# Side-chain swaps in a nanobody designed against CutA

The site on the bacterial divalent-cation tolerance protein CutA poses a mixed chemical problem. Aliphatic and aromatic side chains, which favor burial, lie among charged and polar groups that need water or a hydrogen-bonding partner, all spread over helices, strands and loops. None of the nanobodies described here has been made or assayed, and both their structures and their binding are computed predictions.

Target sequence: MSSRKIVLAYCTFPDRETAARICEILVREGTIACANVTTPHLAIYAWQGQVHKEEESAAWLKTTTTKKAALKERIRAIHPYQNPCLIFLDICDGLPDFLKWVYVQSL

Starting nanobody (VHH) sequence: DVQLVESGGGVVQPGGSLRLSCVASGYTSSINYVGWYRQAPGKEREKVAHIYGDFSGYYADSAKGRFTISRDESKNTVYLQMNSLRPEDTAAYYCRAIDGETGIGYWGQGTLVTVSS

Computed backbone of the complex, before any changes:
């Protein structure tokens, strides 16, 4: 399976429980093959000239290149943030059987 | 900014009920996420329940079937109805709200719940 058919996405959430709930919805709907929900982390960012520090959780999402648009639309619809962090990373290589599994699960 | 004030805590016998309230004031129009957390002495703060958007509430396993979170947007108030209280529910209870436009989270100062005979 070519790694060009598979993408890794990074998304952040207000807490681990929200991340887990949304990722479960996405897996059940076939929008992603799987997700890895992280332990909470400190998010640091600027807003209106001030630096904010907030506790968040992240998830690494595995899906296909063709599902990127669907994932963006679905996250926008169900995510608690109006402009959530959702970014994609190209995959340069991976174990062939795992890449195939992701492709099949995201059909 | 948003300010959160909890009330409704107190001392109650096991099996009793309490209703916590959290009143939000300030710039609340983009608050999209509200929840309740608790912290028992010597333990880390843990989520009890939350709601956001049109989804049904999330509840921790320890709260399912006994606690109900609800929101009255006309009063900018979030409630936690706690039934069938147990000694292990003894904790300080904190309200949380998150602004959906900025991702900034806010905490109240807490209200104490003690469940003892």

Residues are numbered sequentially along each chain, not by an antibody scheme. Each variant is built from and compared with the baseline, the best design up to that point. The first baseline is the starting nanobody, which the model cannot place reliably on CutA.

(1) H50→F, in CDR2, gives a poorer predicted binder. The swap replaces a ring that can form hydrogen bonds with a larger, nonpolar one. Neither design has a dependable pose, so contacts cannot explain the result, and H50 stays.

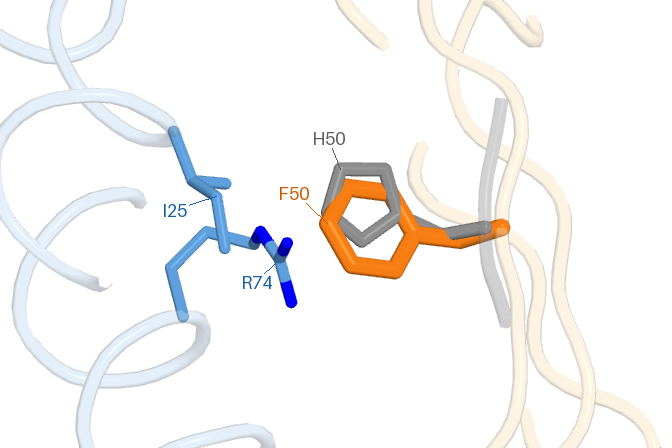
H50→F near target I25 and R74, with the old binder laid onto the new pose, the old side chain gray, the new one orange and target residues blue. The close-ups each come from a single predicted structure, whose polar contacts are dashed; the description keeps to bonds found in a majority of the models.

(2) Y33→F, in CDR1, is predicted to be damaging. The ring remains and only its hydroxyl goes. This may mean the hydroxyl is useful, but the placement is uncertain before and after, so no partner can be assigned to it.

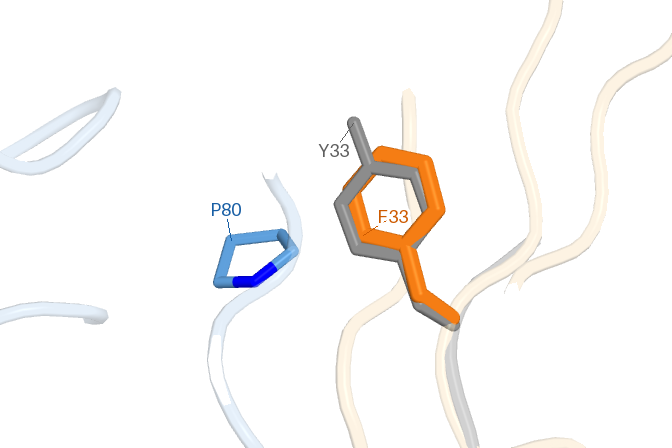
Y33→F near target P80, with the old binder laid onto the new pose.

(3) With G105→P in CDR3, the nanobody is less likely to bind, by the model. Proline restricts the backbone and removes its amide hydrogen, either of which could hinder the loop. There is still no trustworthy pose against which to check this, and the starting design remains the baseline.

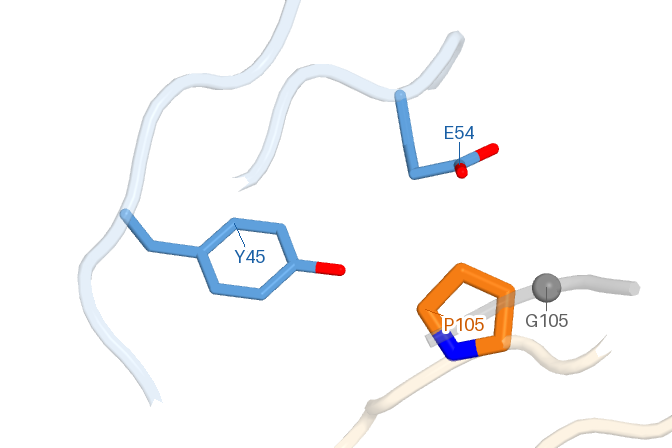
G105→P with target Y45 and E54.

(4) Y52→F, in CDR2, is predicted to stabilize the complex greatly. The nanobody now takes a defined position, with F52 lying against target T18, I22 and P80. That patch is largely nonpolar, so a plausible reading is that it accepts a bare ring but offers little compensation for burying a hydroxyl. This variant becomes the baseline.

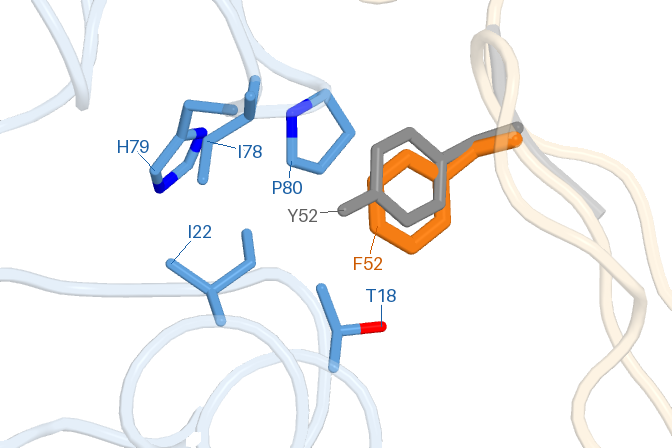
Y52→F with target T18, I22, I78, H79 and P80.

(5) G100→M, in CDR3, makes a far poorer predicted binder. In the baseline, G100 forms a backbone-to-backbone hydrogen bond with target Q82, whereas with methionine the model no longer settles on a pose. Such a close approach of two main chains may leave little room for a side chain.

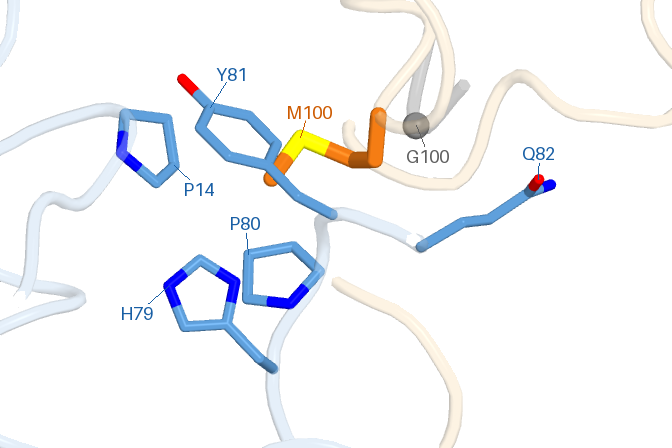
G100→M laid onto the earlier design's pose, with target P14, H79, P80, Y81 and Q82.

(6) G103→K, in CDR3, is predicted to be advantageous. Glycine only grazes target Y45, E54 and Y81. Lysine rests against both tyrosines and forms a salt bridge with target E56, as suits a long hydrocarbon stem with a positive tip. Elsewhere, binder F52 gains contact with target R21, and binder N32 trades a hydrogen bond to the backbone of target P80 for packing against that residue. Binder K47 loses its packing with target E17, and the binder G105 backbone loses a hydrogen bond to target E54. K103 is carried forward.

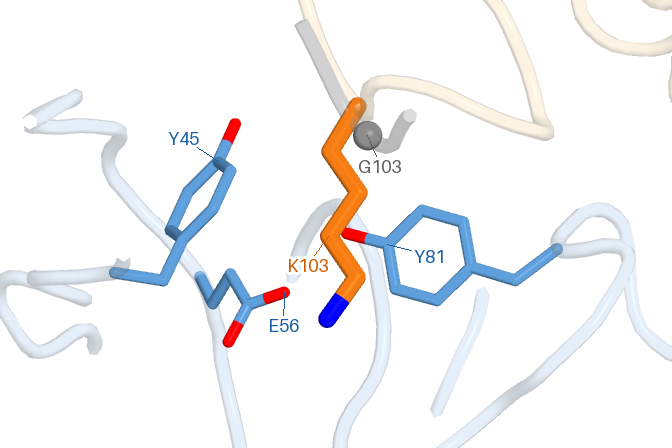
G103→K with target Y45, E56 and Y81.

(7) T102→S, the neighboring CDR3 swap, yields a better predicted binder. Serine lacks threonine's methyl group but keeps the backbone hydrogen bond to target Y45 and the contact with target W47. Binder K103 meanwhile loses its packing with target Y45 and its salt bridge to target E56, so that bridge appears dispensable. The contacts do not explain the gain, though an unbranched residue may let the loop sit more comfortably. S102 joins the baseline.

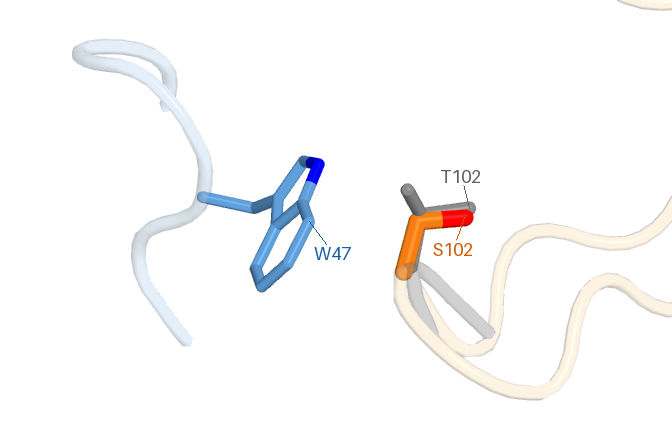
T102→S with target W47.

(8) N32→F, in CDR1, is predicted to destabilize the complex severely. Asparagine sits against target P80, and phenylalanine reaches target H79 as well. However, binder H50 loses its hydrogen bond to target T18, and binder F52 parts from target R21. The bulky ring seems to win local contact by displacing CDR2.

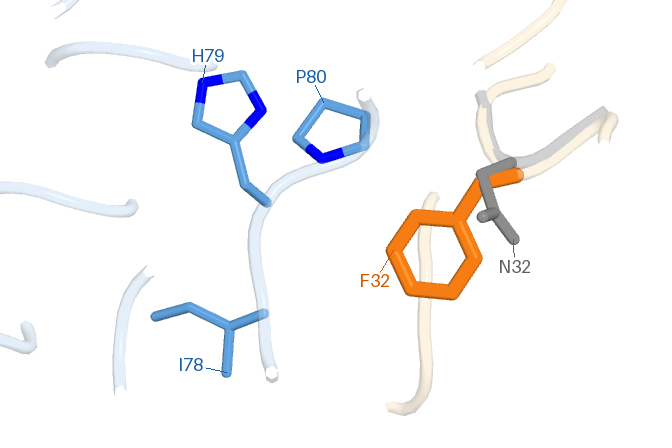
N32→F with target I78, H79 and P80.

(9) I104→K, in CDR3, is predicted to be tolerated, with no clear gain or loss. Isoleucine leans on target H52, while lysine only brushes target Y45 and E54 and forms no salt bridge. Binder S30 picks up a contact with target Q82. The H52 contact may be minor or offset by the new one, and the baseline keeps I104.

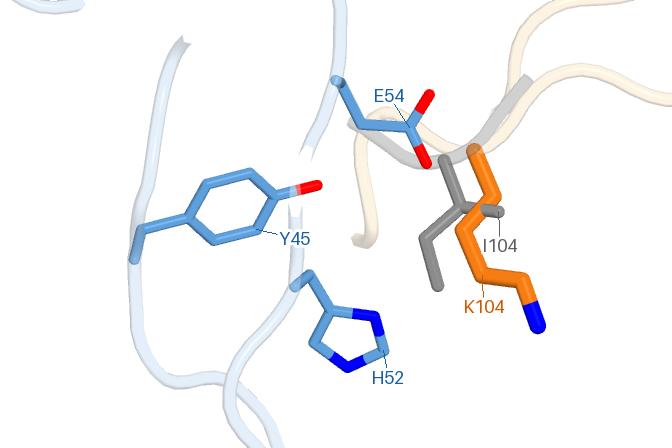
I104→K with target Y45, H52 and E54.

(10) G57→R, in CDR2, leaves the nanobody less likely to bind, by the model. Glycine lies at the fringe of target E17 and R21, and arginine finds no lasting partner. Binder R96 gains a salt bridge to target E54, but binder H50, F52 and F55 lose their respective links to target T18, R21 and I25. The added ion pair apparently cannot make up for a looser fit along this helix.

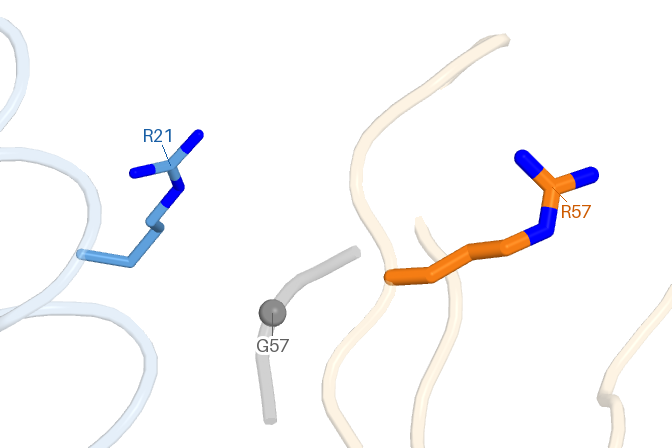
G57→R with target R21.

(11) Y33→Q, in CDR1, is predicted to be highly damaging. Tyrosine covers target P14 and D15 and hydrogen-bonds to D15, whereas glutamine bonds to target T18 instead. Binder H50 loses its own bond to T18 and its packing with target E17, and binder K47 loses its salt bridge to E17. New contacts from binder I98 to target P14 and Y81, and from the binder G105 backbone to target E54, do not compensate. Tyrosine probably suits this position by supplying both a flat face and a hydroxyl, consistent with the earlier phenylalanine result.

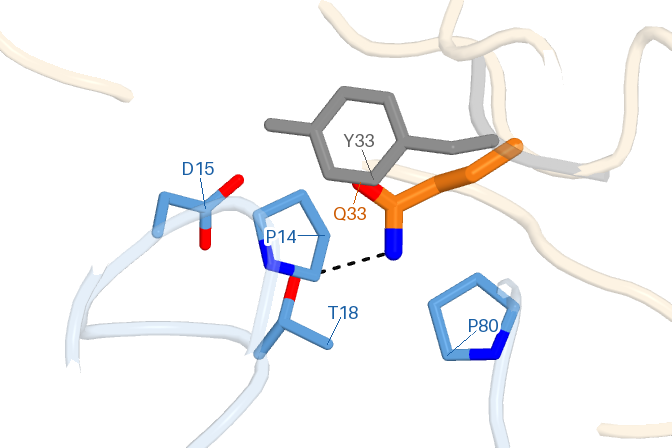
Y33→Q with target P14, D15, T18 and P80.

(12) N32→E, in CDR1, produces a poorer predicted binder. Glutamate preserves the contact with target P80. Target R21 shifts from binder F52 to binder F55 and gains a hydrogen bond from binder S56, while the binder G105 backbone bonds to target E54. As with phenylalanine here, binder H50 loses its bond to target T18, suggesting that a larger residue at position 32 disturbs CDR2 whether it is charged or nonpolar.

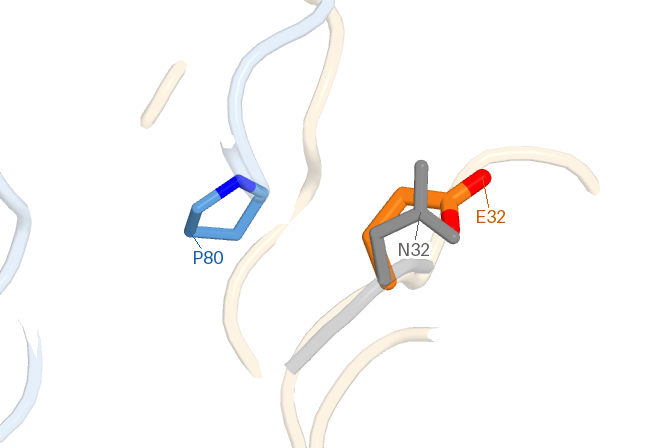
N32→E with target P80.

(13) G57→D, in CDR2, is predicted to destabilize the complex. Despite its complementary charge, aspartate makes only glancing contact with target R21. Binder R96 and G105 gain links to target E54, and binder I98 meets target P14. Against this, binder Y33 loses its packing with target P14 and D15, and binder H50 its bond to target T18. Since both charges fare poorly, position 57 may depend on glycine's small size or backbone freedom.

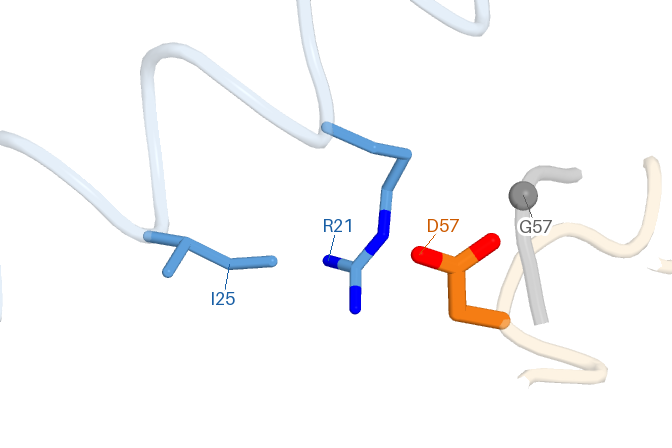
G57→D with target R21 and I25.

(14) After G105→H in CDR3, the model finds binding less likely. Glycine hardly reaches target E54, while histidine packs against it and adds a backbone hydrogen bond. Binder R96 also bonds to the backbone of target P14 and pairs with target D15, and binder I98 contacts P14. Yet binder H50 and F52 again lose their links to target T18 and R21, which may matter more. Taken with the proline result, this points to a preference for a small, flexible residue.

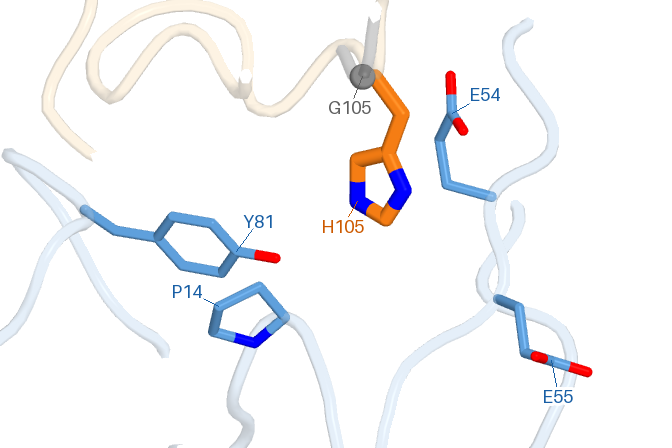
G105→H with target P14, E54, E55 and Y81.

(15) G100→L, in CDR3, is predicted to be severely damaging. Leucine retains the main-chain hydrogen bond with target Q82 and adds packing against target P80 and Y81. In exchange, binder N32 leaves P80, and binder F52 loses target R21 and I22. As with methionine, the likely cause is crowding where the loop runs close to the target.

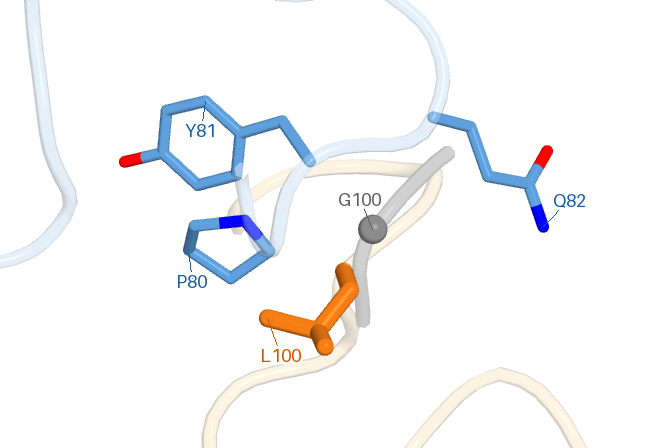
G100→L with target P80, Y81 and Q82.

(16) Y33→K, in CDR1, makes the nanobody far less likely to bind, by the model. Tyrosine's contacts with target P14 and D15 give way to a complex with no reliable arrangement. Lysine could in principle pair with D15, but a positive charge appears to be no substitute for the ring and its hydroxyl. The baseline is unchanged.

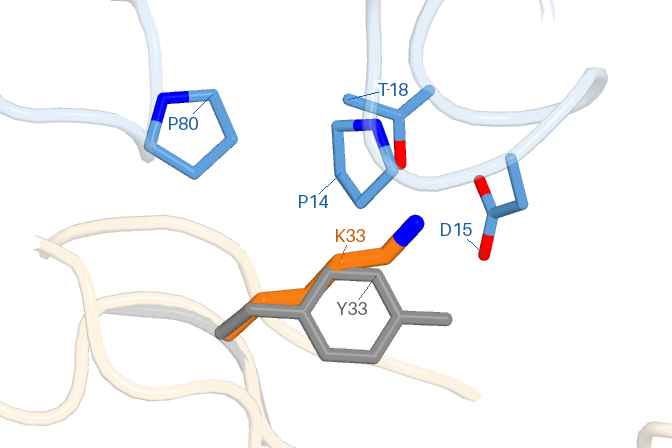
Y33→K laid onto the earlier design's pose, with target P14, D15, T18 and P80.

The best design overall is variant 7, which carries Y52→F, G103→K and T102→S. It is a far better predicted binder than the starting nanobody, and its interface is modelled with confidence.

Final sequence: DVQLVESGGGVVQPGGSLRLSCVASGYTSSINYVGWYRQAPGKEREKVAHIFGDFSGYYADSAKGRFTISRDESKNTVYLQMNSLRPEDTAAYYCRAIDGESKIGYWGQGTLVTVSS

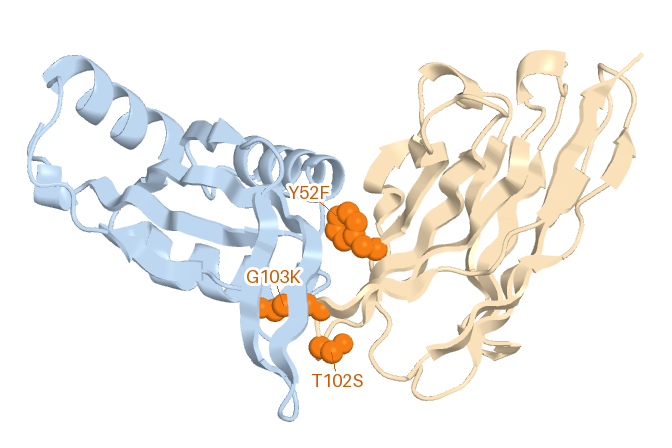
The whole final complex, with CutA pale blue, the nanobody pale orange and the side chains that differ from the start as orange spheres.

The predictions favor a binder that meets the target's helices with CDR2. Position 52 calls for a nonpolar ring against target T18, R21, I22 and P80, while binder F55 covers target I25 and I78. Histidine is preferred to phenylalanine at position 50, where its hydrogen bond to target T18 is lost in many poorer variants. At the adjoining acidic patch, position 33 favors tyrosine against target P14 and D15, and framework K47 pairs with target D15 and E17, although neither K47 nor F55 is tested by a swap. In CDR3, the model prefers glycine at 100 beside the backbone of target Q82, serine at 102 by target Y45 and W47, and lysine at 103 against target Y81. Position 104 accepts either isoleucine or lysine.

The predictions argue against a ring hydroxyl at binder position 52, the removal of one at 33, larger residues at 32, and replacement of the glycines at 57, 100 and 105. Extra packing or a new salt bridge is not expected to help when it comes at the cost of the contacts made by binder Y33, H50 and F52.